Q: The target is a YbhB/YbcL family Raf kinase inhibitor-like protein from Lactobacillaceae.

Target sequence: MKIEIPTMNGFIPDCYSKFANADQKIDGKPSRSFPIFITDAPDNAKTLAIYFRDFDSVPVCGFTWIHWLAANLPVQEIPANISHSKNKSIDFVQGNNSNISKFLGENSGPVEGYTGPMPPDKTHYYTLTVYALDT

Starting nanobody, numbered sequentially along the chain: EVQLVESGGGLVQAGGSLRLSCVASGITLSEHLIAWYRQPPGNERDWVATIRGGRIRYADSVKGRFTVSRDNAKNTLYLQMNSLEPEDTATYYCWDAFTDIWGQGTLVTVSS

A: Every structure described here, and everything said about binding, comes from computational prediction rather than measurement.

Q: In the binder's CDR3, F98 lies against the target's P6, T7, M8 and P13. What does F98E do?

A: Predicted affinity falls, and the candidate has no reliable placement on the target. Two prolines and a methionine make this patch largely nonpolar, so a carboxylate probably pays to shed water and gets little in return.

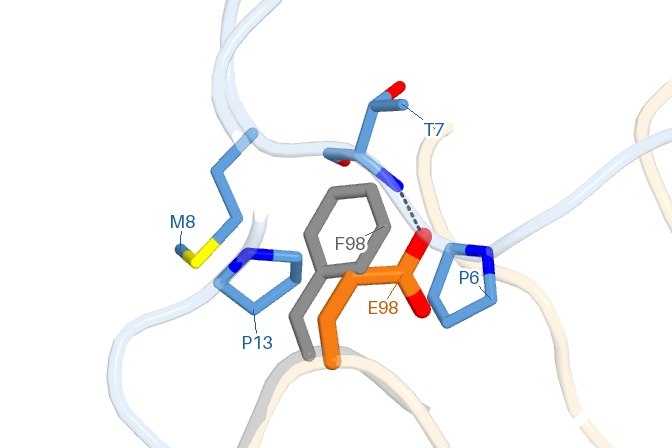
F98E with the target's P6, T7, M8 and P13; close-ups show the old side chain in gray, the new one in orange and target residues in blue. Here and below, any dashes link polar atoms that lie close in one sampled model; the discussion ignores those that don't recur across predictions.

Q: What about F98V, replacing the same ring over the same patch?

A: This raises predicted affinity, and the candidate becomes the incumbent. V98 keeps contact with the target's M8 and P13. The binder's R52 gains a salt bridge to target E4 and hydrogen bonds to T7 and the backbone of I5. A smaller nonpolar side chain may suit the patch while letting CDR2 settle more favorably.

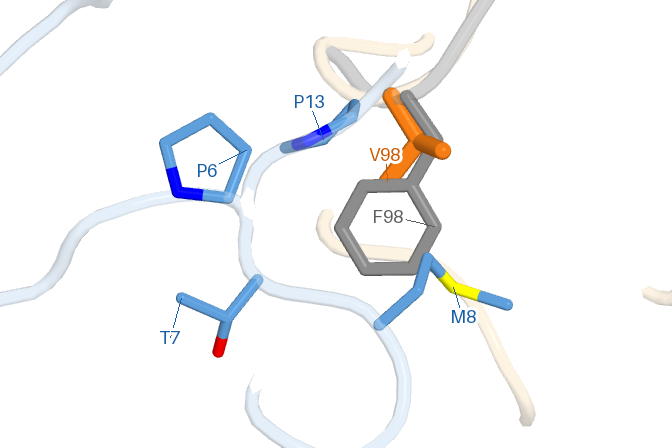
F98V with the target's P6, T7, M8 and P13.

Q: The binder's E31, in CDR1, only grazes the target's M8. How does E31L fare?

A: Predicted affinity is essentially unchanged, so the incumbent stays. Leucine makes the same glancing contact, and the position seems too peripheral for a nonpolar group to pay off.

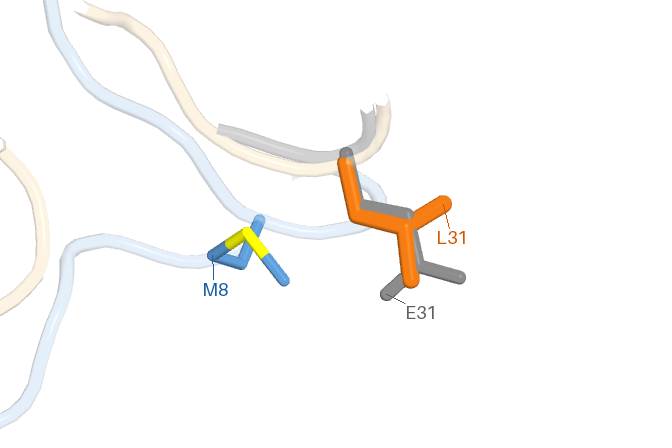
E31L with the target's M8.

Q: In CDR1, the binder's L33 nestles among target E4, I5, P6 and F37. In CDR3, A97 touches target P6 and hydrogen-bonds through its backbone to Y16. What happens with L33Q+A97V?

A: Predicted affinity falls sharply, no dependable pose emerges, and both mutations are dropped. Glutamine brings a polar amide to a mostly nonpolar spot, while valine adds branching beside a backbone hydrogen bond. Either could be responsible.

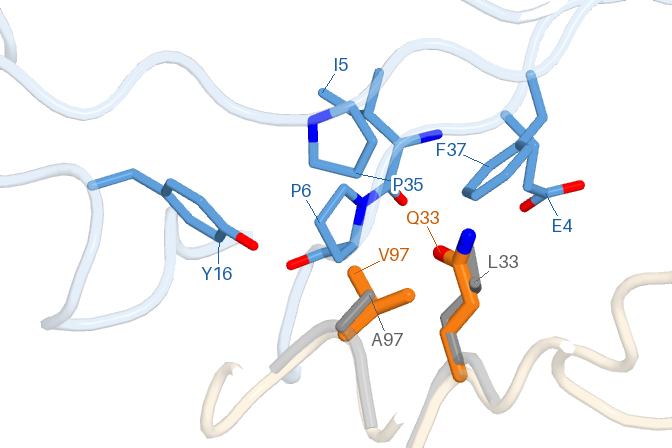
L33Q+A97V laid onto the earlier design's pose, with the target's E4, I5, P6, Y16, P35 and F37.

Q: The binder's D100, in CDR3, rests against target C15 and R32 and forms a salt bridge with that arginine. What follows from D100S?

A: The result is a steep fall in predicted affinity, with no trustworthy binding arrangement. Serine is shorter and uncharged, so the lost pairing with R32 is the likely cause.

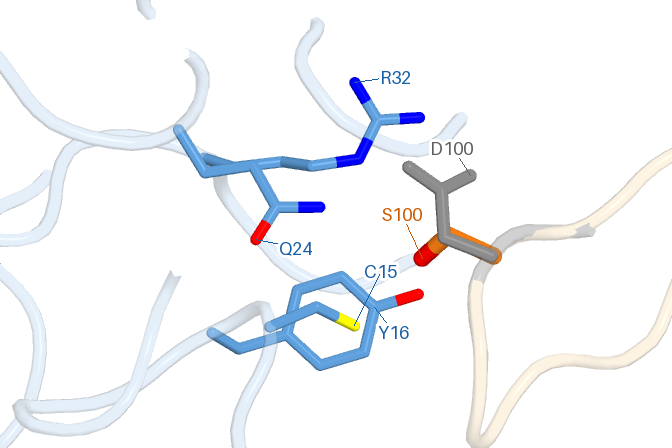
D100S laid onto the earlier design's pose, with the target's C15, Y16, Q24 and R32.

Q: How about L33I, at the binder leucine that meets target E4, I5, P6 and F37?

A: Predicted affinity falls a long way, and the pose becomes uncertain. Isoleucine matches leucine in size and nonpolar character but branches nearer the backbone, which suggests that exact shape matters here.

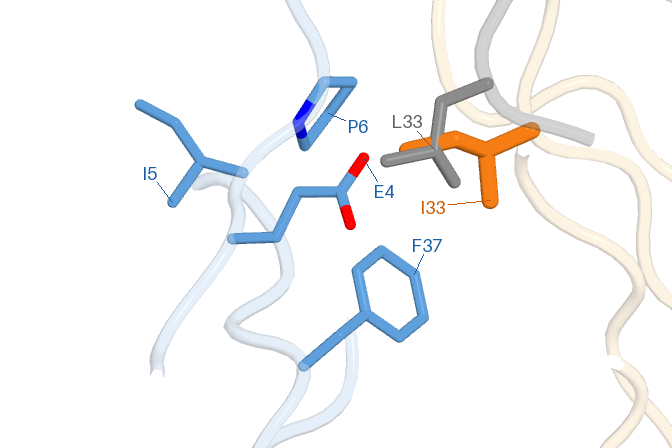
L33I with the target's E4, I5, P6 and F37.

Q: The binder's R52, in CDR2, has a salt bridge to target E4 and hydrogen bonds to I5 and T7, while D100 pairs with target R32. What does R52S+D100G give?

A: It gives a large fall in predicted affinity and no credible docking. Both salt bridges are removed, and glycine may also loosen CDR3. The earlier D100S result casts suspicion on position 100, but this pair cannot separate the effects.

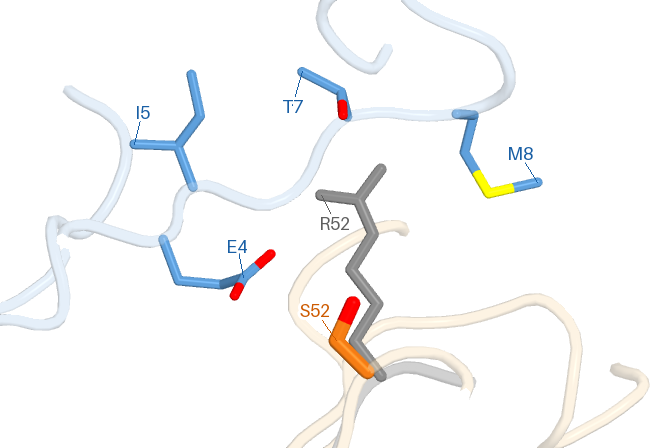
The R52S mutation, with the variant laid onto the earlier design's pose, beside the target's E4, I5, T7 and M8.

Q: And R52S alone, replacing the arginine that reaches target E4, I5 and T7?

A: Predicted affinity holds about level, and the incumbent keeps its place. Serine makes a hydrogen bond to E4 and gives up the other contacts. The arginine's network therefore looks dispensable, which points to D100G as the main problem in the pair.

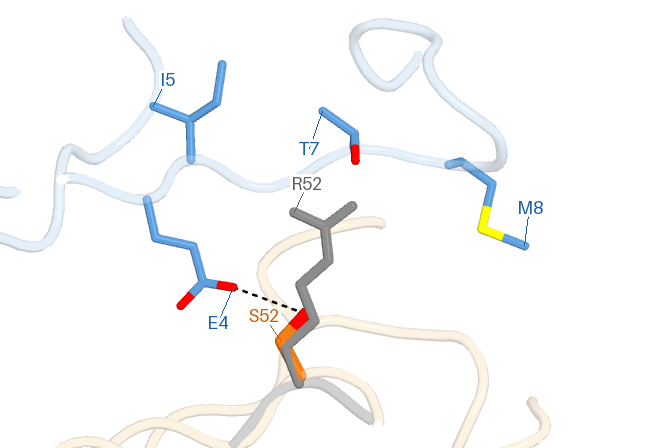
R52S with the target's E4, I5, T7 and M8.

Q: D100N swaps the binder's carboxylate beside target C15 and R32 for an amide. What is the outcome?

A: Predicted affinity falls heavily, leaving the binder without a well-defined position. Asparagine is nearly the same size as aspartate and can still hydrogen-bond, so the negative charge appears to be what counts.

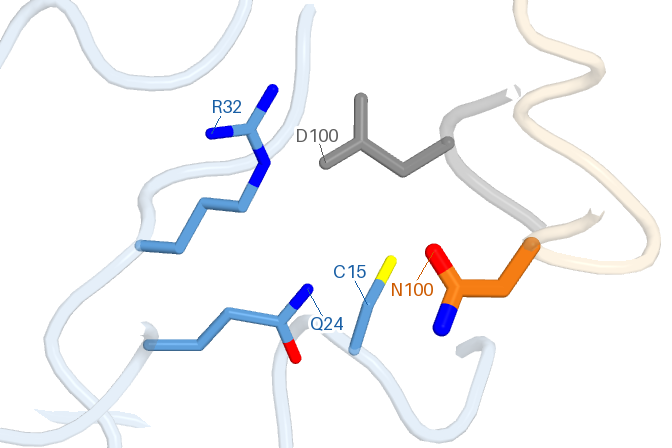
D100N with the target's C15, Q24 and R32.

Q: What if that aspartate, which also makes close contact with target C15, undergoes D100L?

A: Again the fall in predicted affinity is large, and the complex cannot be modelled with confidence. Any nonpolar contact leucine might offer apparently cannot replace the ion pair with target R32.

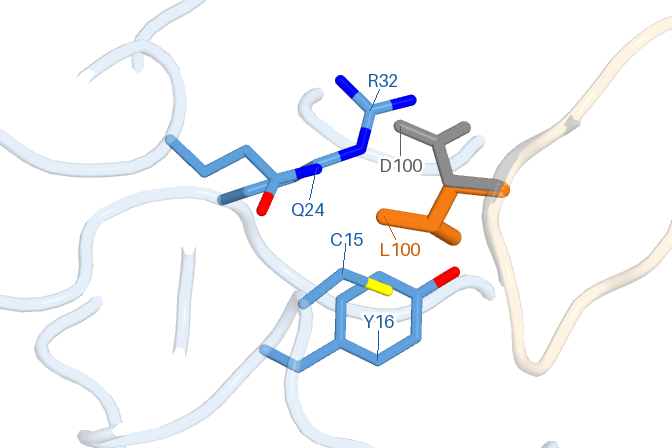
D100L laid onto the earlier design's pose, with the target's C15, Y16, Q24 and R32.

Q: How does D100F do, putting a ring where the aspartate meets target C15 and R32?

A: Predicted affinity falls far below the incumbent's, with no reliable pose. Aromatic rings can stack against arginine, but nothing suggests that here. Like the other replacements, phenylalanine lacks the negative charge, and its bulk may add to the trouble.

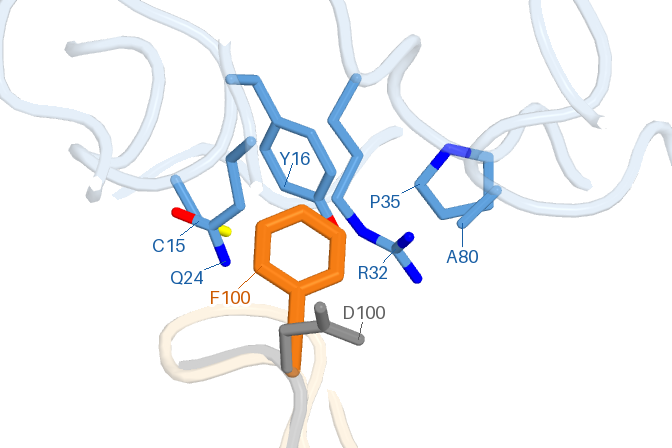
D100F laid onto the earlier design's pose, with the target's C15, Y16, Q24, R32, P35 and A80.

Q: The binder's H32, in CDR1, leans on target M8, and A97 lies by target P6 with its backbone bonded to Y16. What comes of H32G+A97F?

A: A severe fall in predicted affinity comes with an unresolved binding mode. Glycine removes the side chain that meets M8, and phenylalanine may crowd the space alanine occupies. Neither mutation is tested alone, so the blame cannot be assigned.

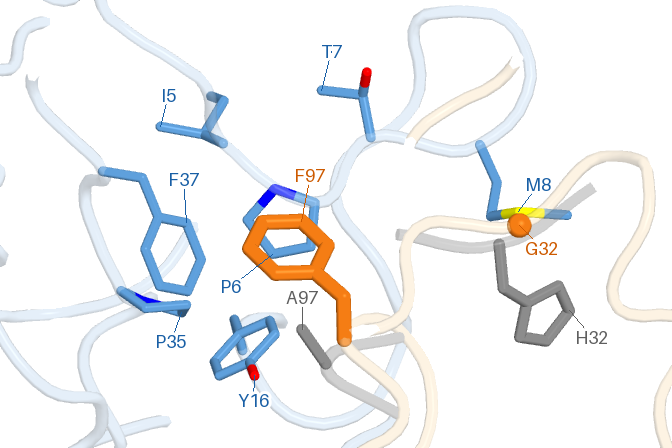
H32G+A97F laid onto the earlier design's pose, with the target's I5, P6, T7, M8, Y16, P35 and F37.

Q: What does L33Y do to the binder's contact with target E4, I5, P6 and F37?

A: Predicted affinity falls markedly, and no convincing complex forms in the model. Tyrosine is longer and more rigid than leucine, and it probably fits poorly between P6 and F37.

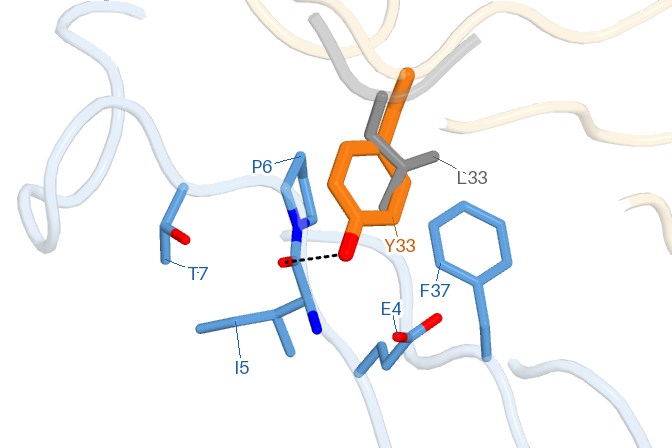
L33Y with the target's E4, I5, P6, T7 and F37.

Q: And L33T, for the same leucine among the same target residues?

A: Predicted affinity falls, though less drastically. T33 reaches only the target's P6. The binder's R52 loses its hydrogen bonds to the backbone of I5 and T7, while R55 gains contact with E4. Threonine seems to underfill the site, but the contacts do not explain why it is tolerated better than isoleucine. Leucine stays.

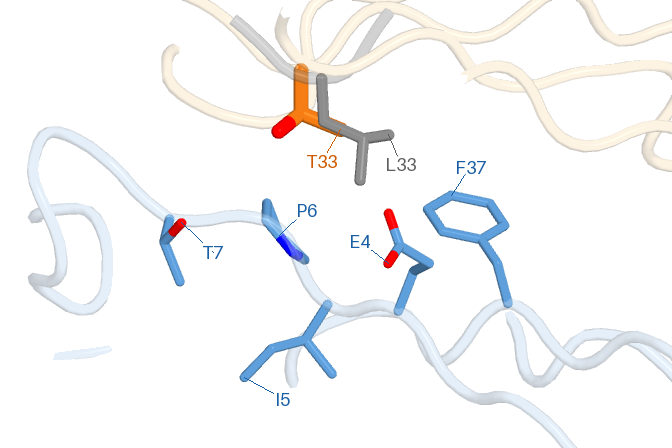
L33T with the target's E4, I5, P6, T7 and F37.

Q: In CDR2, the binder's T50 sits against the target's F37. What is the effect of T50L?

A: Predicted affinity rises, making this the incumbent, with F98V retained. L50 touches both F37 and E4, and the longer nonpolar side chain probably covers the ring and the glutamate's carbon stem better. The binder's framework residue K63 also gains a salt bridge to target D40. Meanwhile, binder R52 loses part of its hold on T7, and D100 loses contact with C15.

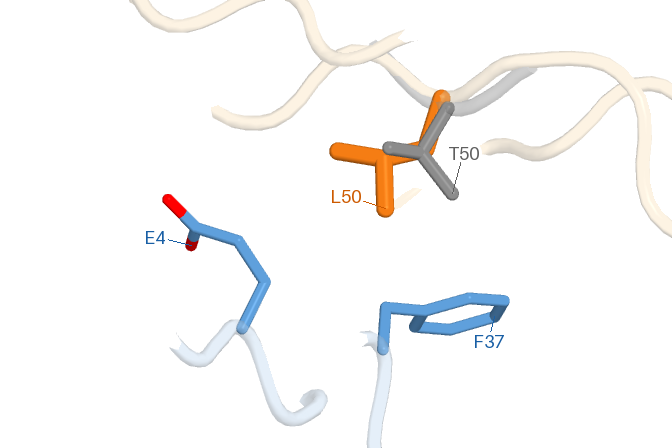
T50L with the target's E4 and F37.

Q: The binder's R52 now bonds with target E4, I5 and T7, and W95, at the base of CDR3, rests on target P35 and A80. How does R52N+W95F compare?

A: There is a rise in predicted affinity, and both mutations pass into the new incumbent. N52 hydrogen-bonds to E4, much as serine does, while F95 only brushes Y16, P35 and A80. The binder's A35 now meets target F37, and D100 lies more closely against R32. Smaller side chains may let the surfaces seat more snugly, but neither mutation can be credited separately.

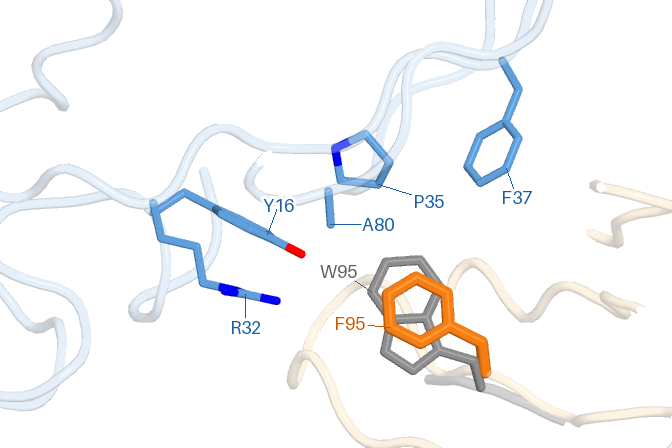
W95F with the target's Y16, R32, P35, F37 and A80.

Q: The binder's Y58, in CDR2, makes only faint contact with the target's T39. What does Y58L change?

A: Predicted affinity barely moves, so tyrosine stays. Leucine is just as marginal to T39, and a new contact between binder R57 and target E4 brings no evident gain. Position 58 probably contributes little to the interface.

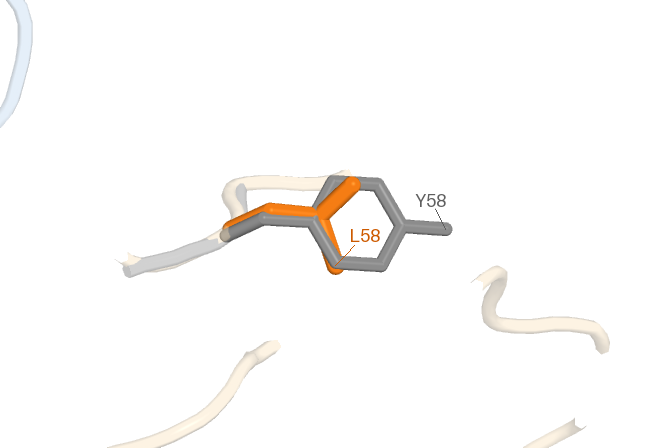
Y58L, with no target residue close enough to be drawn.

Q: What about A97P, at the binder alanine that touches target P6 and has a backbone hydrogen bond to Y16?

A: Predicted affinity stays about the same, and the incumbent stands. Proline keeps both interactions and adds contact with target P35. Nearby, binder F95, V98 and D100 gain contact with A80, P6 and C15, respectively. The compact ring seems to fit the loop, but the contacts do not show why these additions bring no benefit.

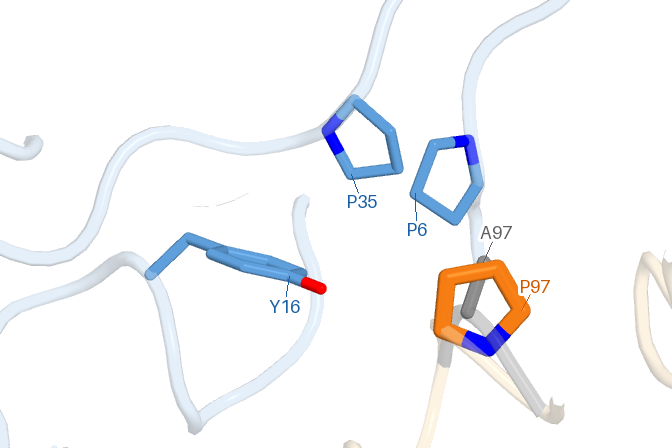
A97P with the target's P6, Y16 and P35.

Q: Which design is best overall?

A: It is the incumbent carrying T50L+R52N+W95F+F98V. Its predicted affinity is far above that of the starting nanobody, though confidence in the modelled interface is only moderate.

Final sequence: EVQLVESGGGLVQAGGSLRLSCVASGITLSEHLIAWYRQPPGNERDWVALINGGRIRYADSVKGRFTVSRDNAKNTLYLQMNSLEPEDTATYYCFDAVTDIWGQGTLVTVSS

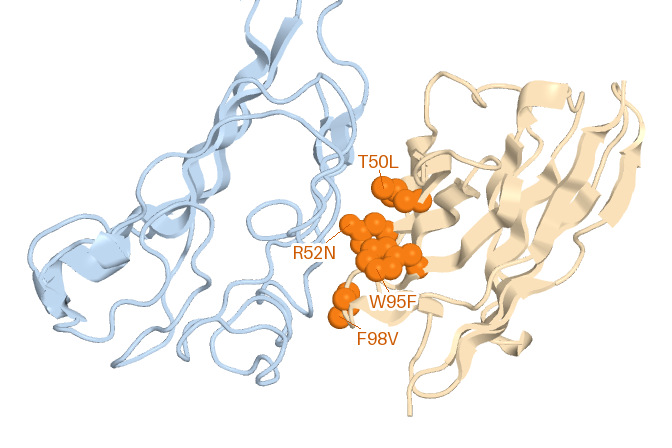
The whole final complex, with the target in pale blue, the binder in pale orange and the side chains that differ from the start as orange spheres.

Q: What does this target want from a binder?

A: The predictions favor a negative charge opposite the target's R32 and well-fitted nonpolar side chains over its P6 and F37. Binder D100 supplies the charge, and every neutral replacement tried lowers predicted affinity sharply. At binder position 33, leucine does better than isoleucine, tyrosine or threonine. Leucine is also preferred at 50, where binder A35, Y37 and W47 join it around target F37.

Over the target's M8 and P13, the models favor a modest nonpolar residue at binder position 98, with valine ahead of phenylalanine and glutamate behind both. Position 97 accepts alanine or proline, each keeping the backbone hydrogen bond to target Y16. Valine and phenylalanine there appear only in unfavorable pairs, so they remain suspect without being ruled out.

At position 52, a small polar side chain that hydrogen-bonds to target E4 appears sufficient, and asparagine does well alongside phenylalanine at 95. In the final model, binder R55 and R57 also pair with E4, K63 pairs with D40, and Y37 hydrogen-bonds to E77, although no mutation tests these directly. Leucine at the peripheral positions 31 and 58 makes little difference. Above all, the predictions argue against removing the charge at 100, reshaping the leucine at 33 or placing an acid at 98.